# Mutations in a minibinder against a Verrucomicrobiae VOC family protein

An arginine stands on a helix of the target, a VOC family protein from Verrucomicrobiae, in a site it shares with acidic and hydrophobic residues. The binder is a 65-residue helical protein. All structures and effects on binding are computed, not measured, and may be mistaken.

Target sequence: MSPRPNLTVLRCTDIDVSAAFYRLLGLEFENHRHGTGPDHYAASDRTWTFELYPASAKFPVSQSTRIGFAVDSCDEIAERLQAAGFSLDADPADSPWGRRAVAIDPDGHRVELSSVIST

Starting binder: NLSYKSIQKAYKNKKISLFAIAVGIKAESKGKMSKEELVKEFLKIVKKRKAEPEAAKLGIEFLLQ

Folding the sequences together gives this model.
Amino acid sequence: MSPRPNLTVLRCTDIDVSAAFYRLLGLEFENHRHGTGPDHYAASDRTWTFELYPASAKFPVSQSTRIGFAVDSCDEIAERLQAAGFSLDADPADSPWGRRAVAIDPDGHRVELSSVIST
Amino acid sequence: NLSYKSIQKAYKNKKISLFAIAVGIKAESKGKMSKEELVKEFLKIVKKRKAEPEAAKLGIEFLLQ
């Protein structure tokens, strides 16, 4: 069996605003606060965990990060993101890999959204 | 394109950030939470962030519409 990604952690300047962004993509977060560890958000399914941790001097916001999500409608998500005040790097358009948009998360991470081309 | 600094500057405006937070809470609920429940969840975050009540106004109005 080939290895599969099962954990992604983003370092965020503001985890509440980052959670808002990813909630608009369709993720559901639990807000975790463990003993001495920092407050953070986690979204999970059976095979993958996506976490939003506060950035620090030791763990700064990454530059040039791109992460992709397969979604039901990148058009609807792009509209929701813009209505909430978030920006796109590329508007929804057809491509050889499906219907595609690129959003910009609160820390400048490029978030690629792909959905099935439909007419 | 928005630069990294421009994005961070936009989200330092507490009114805009709290509005996005309220919209996210409603989207996450997927229609399964009442308006009262949504406002209660939003106000927990407002309190945690020690935000002024005026900064939460747009978010509260959005959730109660």
């Amino acid at each position: 069996m080939s290895p599969r990604p099962n954990l992604t952690v983003l370092r965020c300047t503001d985890i509440d605003v980052s959670a808002a962004f990813y909630r608009l993509l369709g993720l559901e977060f639990e807000n975790h606060r463990h003993g001495t560890g920092p407050d953070h958000y986690a979204a999970s399914d059976r095979t993958w965990t996506f976490e939003l941790y506060p950035a620090s001097a030791k763990f700064p916001v990454s530059q040039s990060t791109r992460i992709g999500f397969a979604v039901d409608s990148c058009d609807e998500i792009a509209e929701r993101l813009q209505a909430a005040g978030f920006s796109l790097d590329a508007d929804p358009a057809d491509s050889p890999w499906g219907r595609r948009a690129v959003a910009i998360d609160p820390d400048g991470h490029r978030v690629e959204l792909s959905s099935v081309i439909s007419t | 394109n928005l630069s990294y600094k421009s994005i961070q500057k936009a989200y330092k405006n507490k009114k805009i950030s709290l509005f996005a937070i309220a919209v996210g809470i409603k989207a996450e609920s997927k229609g399964k939470m009442s308006k009262e429940e949504l406002v209660k969840e939003f106000l927990k975050i407002v309190k945690k962030r020690k935000a002024e009540p005026e900064a939460a106004k747009l978010g509260i109005e959005f959730l109660l519409q």

Mutations always refer to the binder, and each variant is built on and compared with the baseline, the best design so far.

## 1. V23E

Binder Val23, in helix 2, rests against target Leu24 and Ala84. Glutamate here is expected to hurt greatly. It keeps only the Ala84 contact, and binder Ile21 loses target Val17. A charge probably suits this hydrophobic patch poorly.

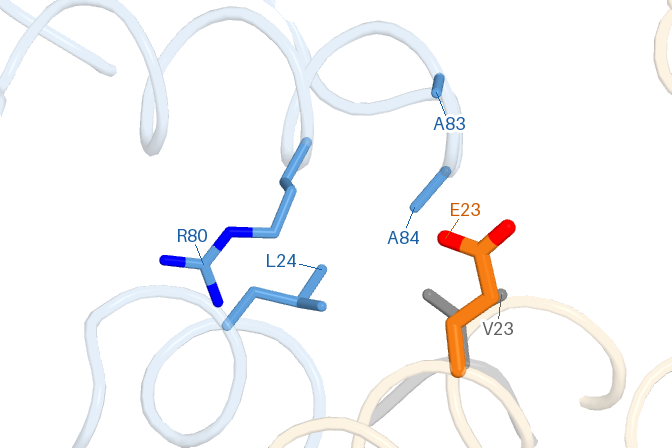
V23E, with the old side chain gray, the new one orange, and target Leu24, Arg80, Ala83 and Ala84 blue. The close-ups each come from a single predicted structure, whose polar contacts are dashed; the description keeps to bonds found in a majority of the models.

## 2. Y11F, F19L and G24A

Binder Tyr11, in helix 1, touches target Val17, Phe86 and Pro106. In helix 2, Phe19 meets target Ala84, and Gly24 grazes target Ala20, Arg23 and Leu24. Together the mutations are expected to hurt badly. No reliable binding position emerges. Alanine may crowd the glycine's narrow space, but no mutation is isolated.

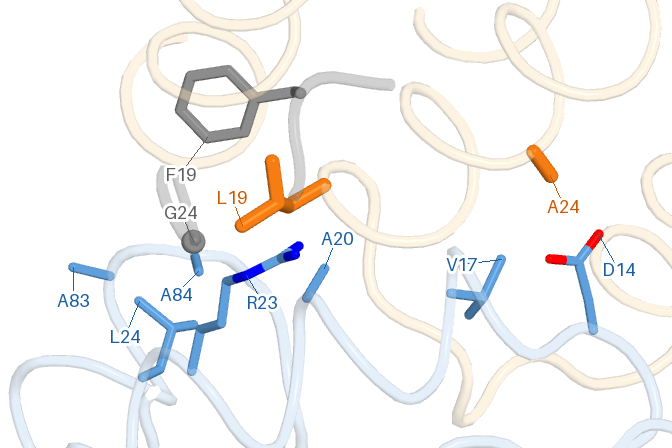
F19L and G24A near target Ala20, Arg23, Leu24 and Ala84.

## 3. E28Q

Binder Glu28, in helix 2, forms a salt bridge with target Arg23, lies against target Glu28 and hydrogen-bonds to the backbone of target Phe29. Glutamine is expected to help, and this variant becomes the baseline. A hydrogen bond to Arg23 replaces the salt bridge, while the residue's other contacts persist. The neutral amide plausibly keeps glutamate's reach without repelling the target's neighboring acid.

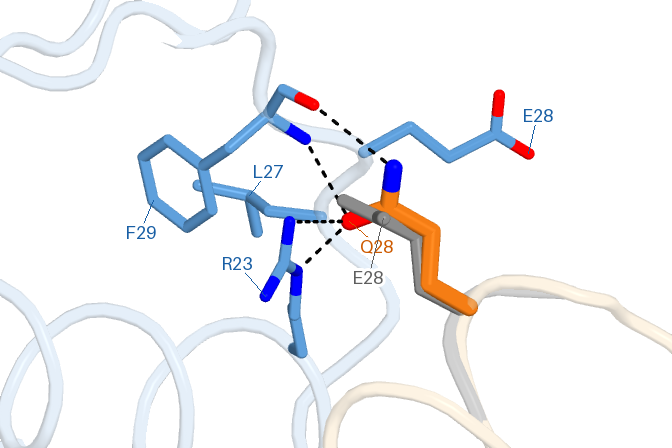
E28Q with target Arg23, Leu27, Glu28 and Phe29.

## 4. A27D

Binder Ala27, in helix 2, brushes target Arg23 and Leu24. Aspartate is expected to hurt severely. It contacts Leu24 and pairs with target Arg80, and binder Tyr11 regains target Val17 and Phe86, but binder Lys30 loses its salt bridge to target Glu28. That loss, or placing a charge against leucine, may outweigh the gains.

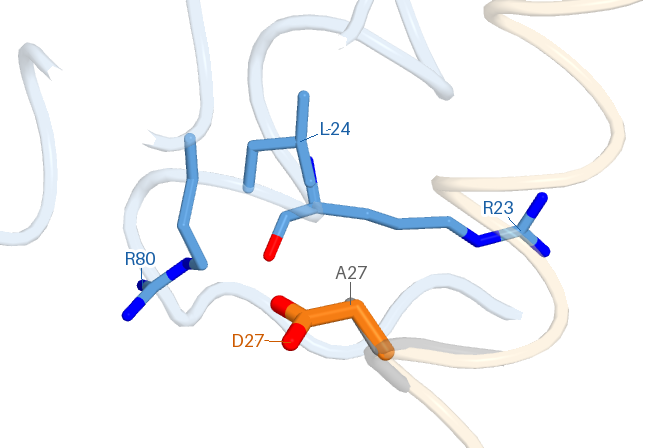
A27D beside target Arg23, Leu24 and Arg80.

## 5. F19P

Proline replaces binder Phe19, which leans on target Ala84. The mutation is expected to hurt greatly. Proline makes no lasting target contact, and the binder shifts. Lacking a backbone amide hydrogen, proline may distort helix 2.

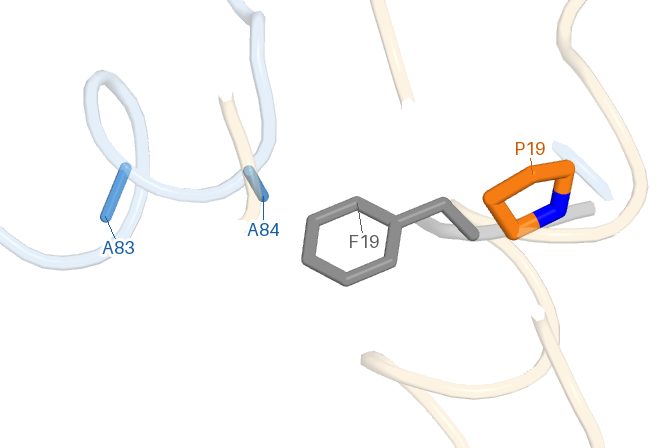
F19P near target Ala83 and Ala84.

## 6. Q28K

Binder Gln28 hydrogen-bonds to target Arg23 and the Phe29 backbone. Exchanging it for lysine is expected to hurt badly. The binder's placement becomes uncertain, possibly because lysine repels Arg23 and cannot accept its hydrogen bond.

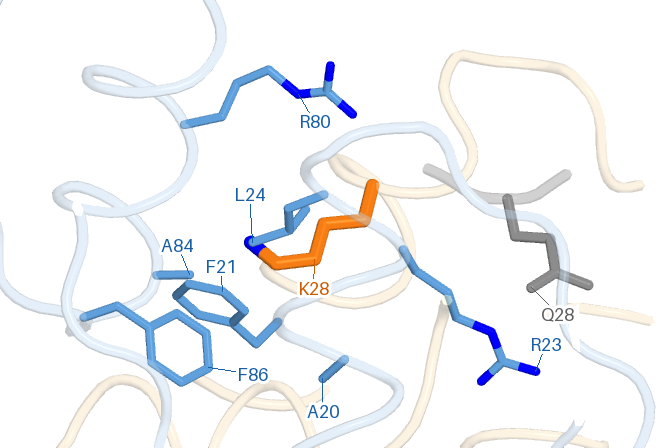
Q28K, overlaid on the baseline's pose, with target Ala20, Arg23, Leu24 and Arg80.

## 7. S17F

Binder Ser17, in helix 2, only skims target Val17. Phenylalanine is expected to hurt. The ring does settle against Val17, so the contacts leave this result unexplained.

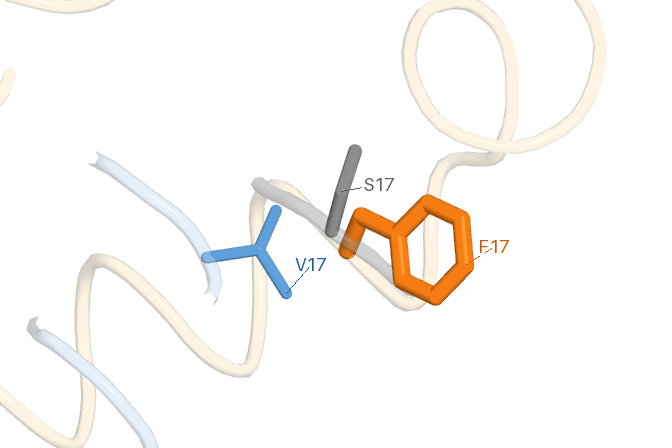
S17F beside target Val17.

## 8. I21N, Q28N and K30N

Binder Ile21, in helix 2, sits against target Asp16 and Val17. Binder Gln28 engages target Arg23, Glu28 and Phe29, while Lys30, in the following loop, pairs with target Glu28. Three asparagines are expected to hurt greatly. No dependable arrangement is found. Lost hydrophobic surface, shorter reach and lost charge could each contribute.

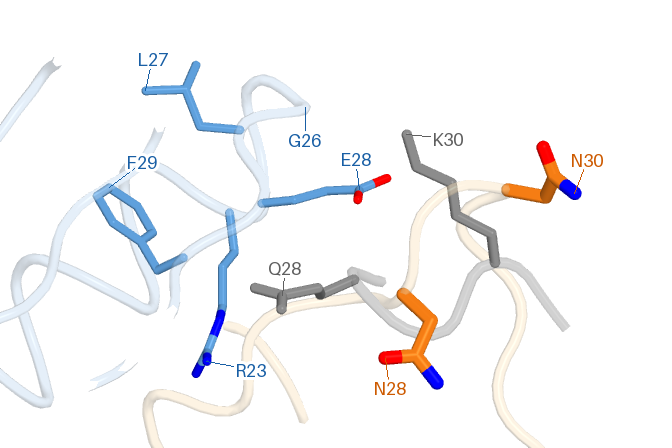
Q28N and K30N, overlaid on the baseline's pose, with target Arg23, Gly26, Glu28 and Phe29.

## 9. G24R, I25F and K30R

Binder Gly24 lightly touches target Ala20, Arg23 and Leu24, its neighbor Ile25 grazes Arg23, and binder Lys30 pairs with target Glu28. This combination is expected to hurt severely. The complex is poorly defined. Added bulk may hold helix 2 off the target, though the individual effects are unknown.

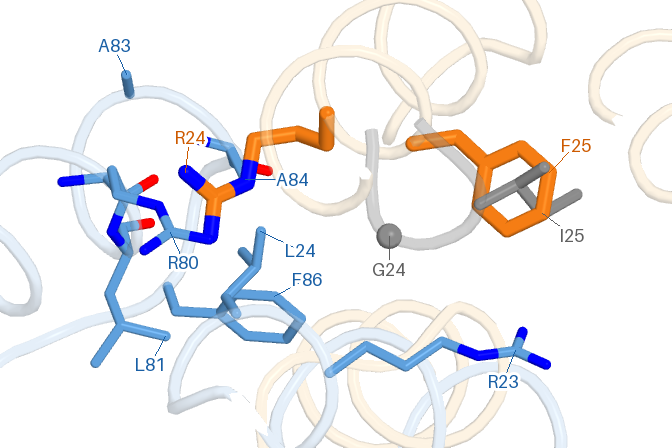
G24R and I25F, overlaid on the baseline's pose, with target Arg23, Leu24, Arg80 and Phe86.

## 10. A27L

Leucine replaces binder Ala27, which scarcely reaches target Arg23 and Leu24. The change is expected to hurt. Leucine contacts target Leu24 and Arg80, but binder Ile21 loses target Val17 and binder Val23 loses target Ala84. Accommodating it may loosen packing elsewhere along the helix.

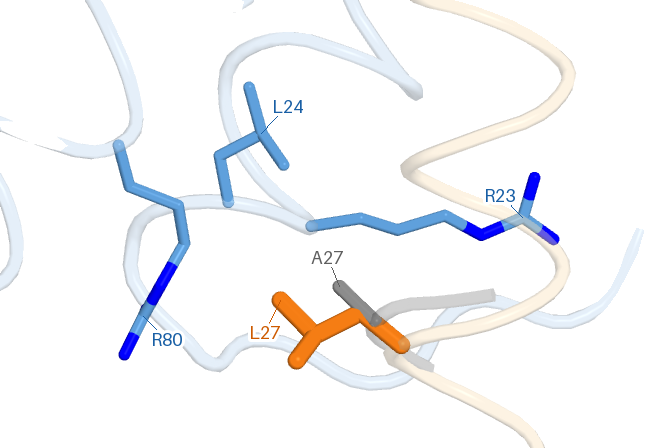
A27L with target Arg23, Leu24 and Arg80.

## 11. Q28K, I45E and R49N

Binder Gln28 hydrogen-bonds to target Arg23 and Phe29. In helix 3, Ile45 touches target Asp16, and Arg49 forms salt bridges with target Asp14 and Asp16. Changing all three is expected to hurt badly. The binder cannot be placed reliably. Q28K does this alone, and making helix 3 more negative beside two aspartates probably adds to the cost.

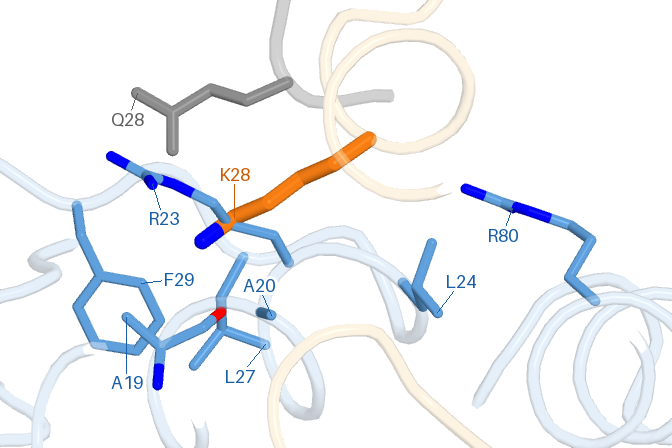
Q28K, overlaid on the baseline's pose, with target Arg23, Leu24, Leu27 and Phe29.

## 12. A27Q

Binder Ala27, in marginal contact with target Arg23 and Leu24, becomes glutamine. This is expected neither to help nor to hurt, so alanine stays. Glutamine reaches target Leu24 and Arg80 without the losses seen with aspartate or leucine, perhaps because it is both flexible and uncharged.

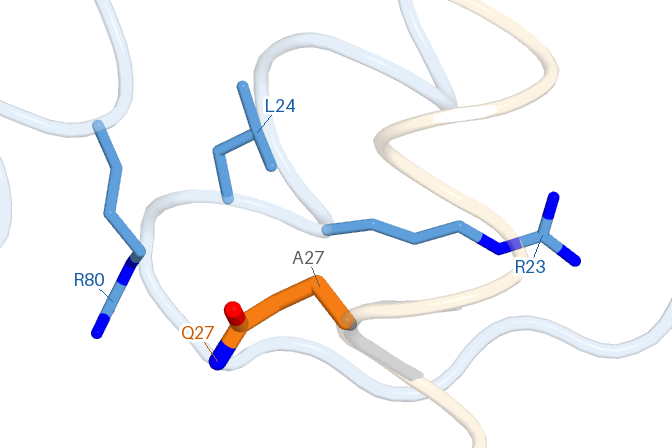
A27Q near target Arg23, Leu24 and Arg80.

## 13. F19Y

This mutation adds a hydroxyl to binder Phe19, which rests on target Ala84. Little change is expected, and the baseline keeps phenylalanine. Tyrosine makes the same contact, suggesting that either ring serves.

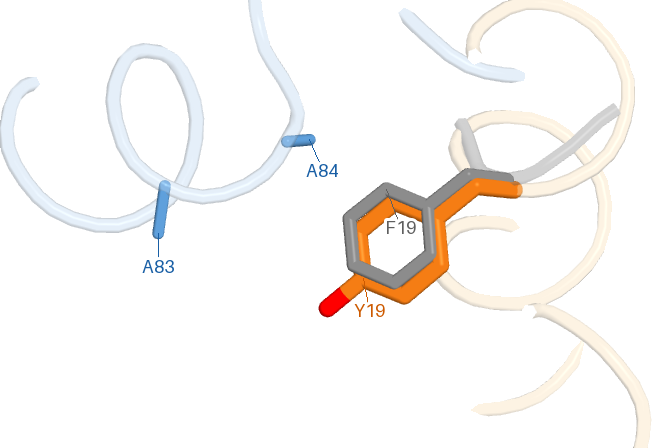
F19Y beside target Ala83 and Ala84.

## 14. Y11A

In the current baseline, binder Tyr11 has no persistent target contact. Trimming it to alanine is expected to hurt greatly. No clear binding position remains. Direct contacts do not explain this, although the ring may support the binder's own fold.

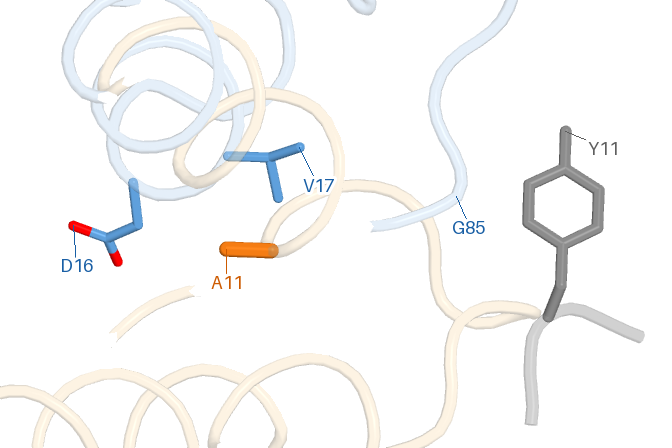
Y11A, overlaid on the baseline's pose, with target Asp16, Val17 and Gly85.

## 15. Q28R

Arginine replaces binder Gln28, the partner of target Arg23, Glu28 and Phe29. The swap is expected to hurt severely. As with lysine, the placement is uncertain, consistent with repulsion from target Arg23.

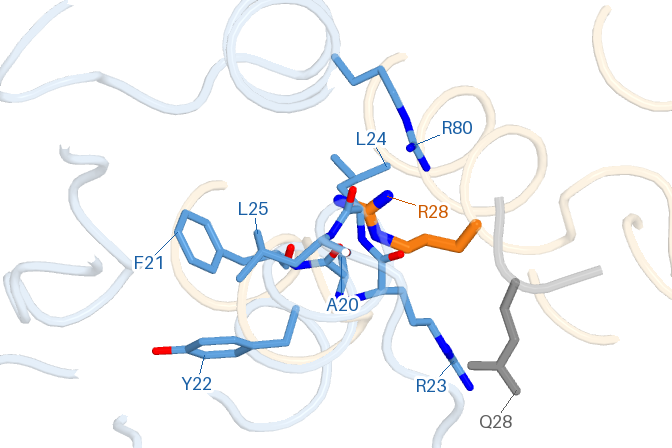
Q28R, overlaid on the baseline's pose, with target Ala20, Arg23, Leu24 and Arg80.

## 16. I16F, A20V and K48R

In binder helix 2, Ile16 touches target Gly85 and Ala20 touches target Phe86. In helix 3, Lys48 forms salt bridges with target Asp16 and Asp39. Together the mutations are expected to help, and all three enter the baseline.

Binder Phe16 only brushes target Ala84 and Gly85, Val20 retains the Phe86 contact, and Arg48 pairs with Asp16 alone. Binder Phe19 and Val23 lose target Ala84, and binder Ile45 loses target Asp16. Valine may fit Phe86 more snugly, but the contacts do not explain the gain, and no single mutation can take credit.

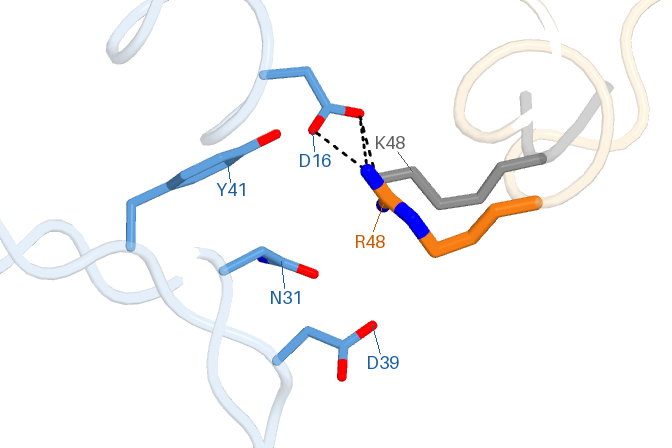
K48R with target Asp16, Asn31, Asp39 and Tyr41.

## The resulting design

The best design carries I16F, A20V, E28Q and K48R, and is predicted to bind far better than the start, with a confidently modelled interface.

Final binder: NLSYKSIQKAYKNKKFSLFVIAVGIKAQSKGKMSKEELVKEFLKIVKRRKAEPEAAKLGIEFLLQ

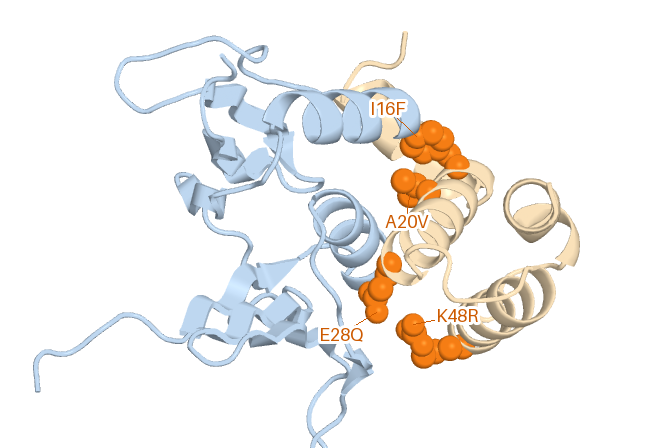
The whole final complex, with the target pale blue, the binder pale orange and side chains that differ from the start as orange spheres.

## What this target wants from a binder

The predictions favor glutamine at binder position 28, a neutral side chain that hydrogen-bonds to target Arg23 and the Phe29 backbone. They place positive charges opposite the target's acids: binder Lys30 at target Glu28, Arg48 at Asp16, and Arg49 at Asp14 and Asp16. Hydrophobic packing comes from binder Val20 on target Phe86, binder Ile21 and Tyr11 on target Val17, and binder Val23 on target Leu24.

In the binder, the predictions disfavor positive charge at 28, acids at 23 or 27, proline at 19 and loss of the ring at 11. Keeping Gly24 seems prudent, though it changes only alongside other mutations. Extra contact is not enough, since phenylalanine at 17 and leucine at 27 each touch more of the target yet are expected to hurt.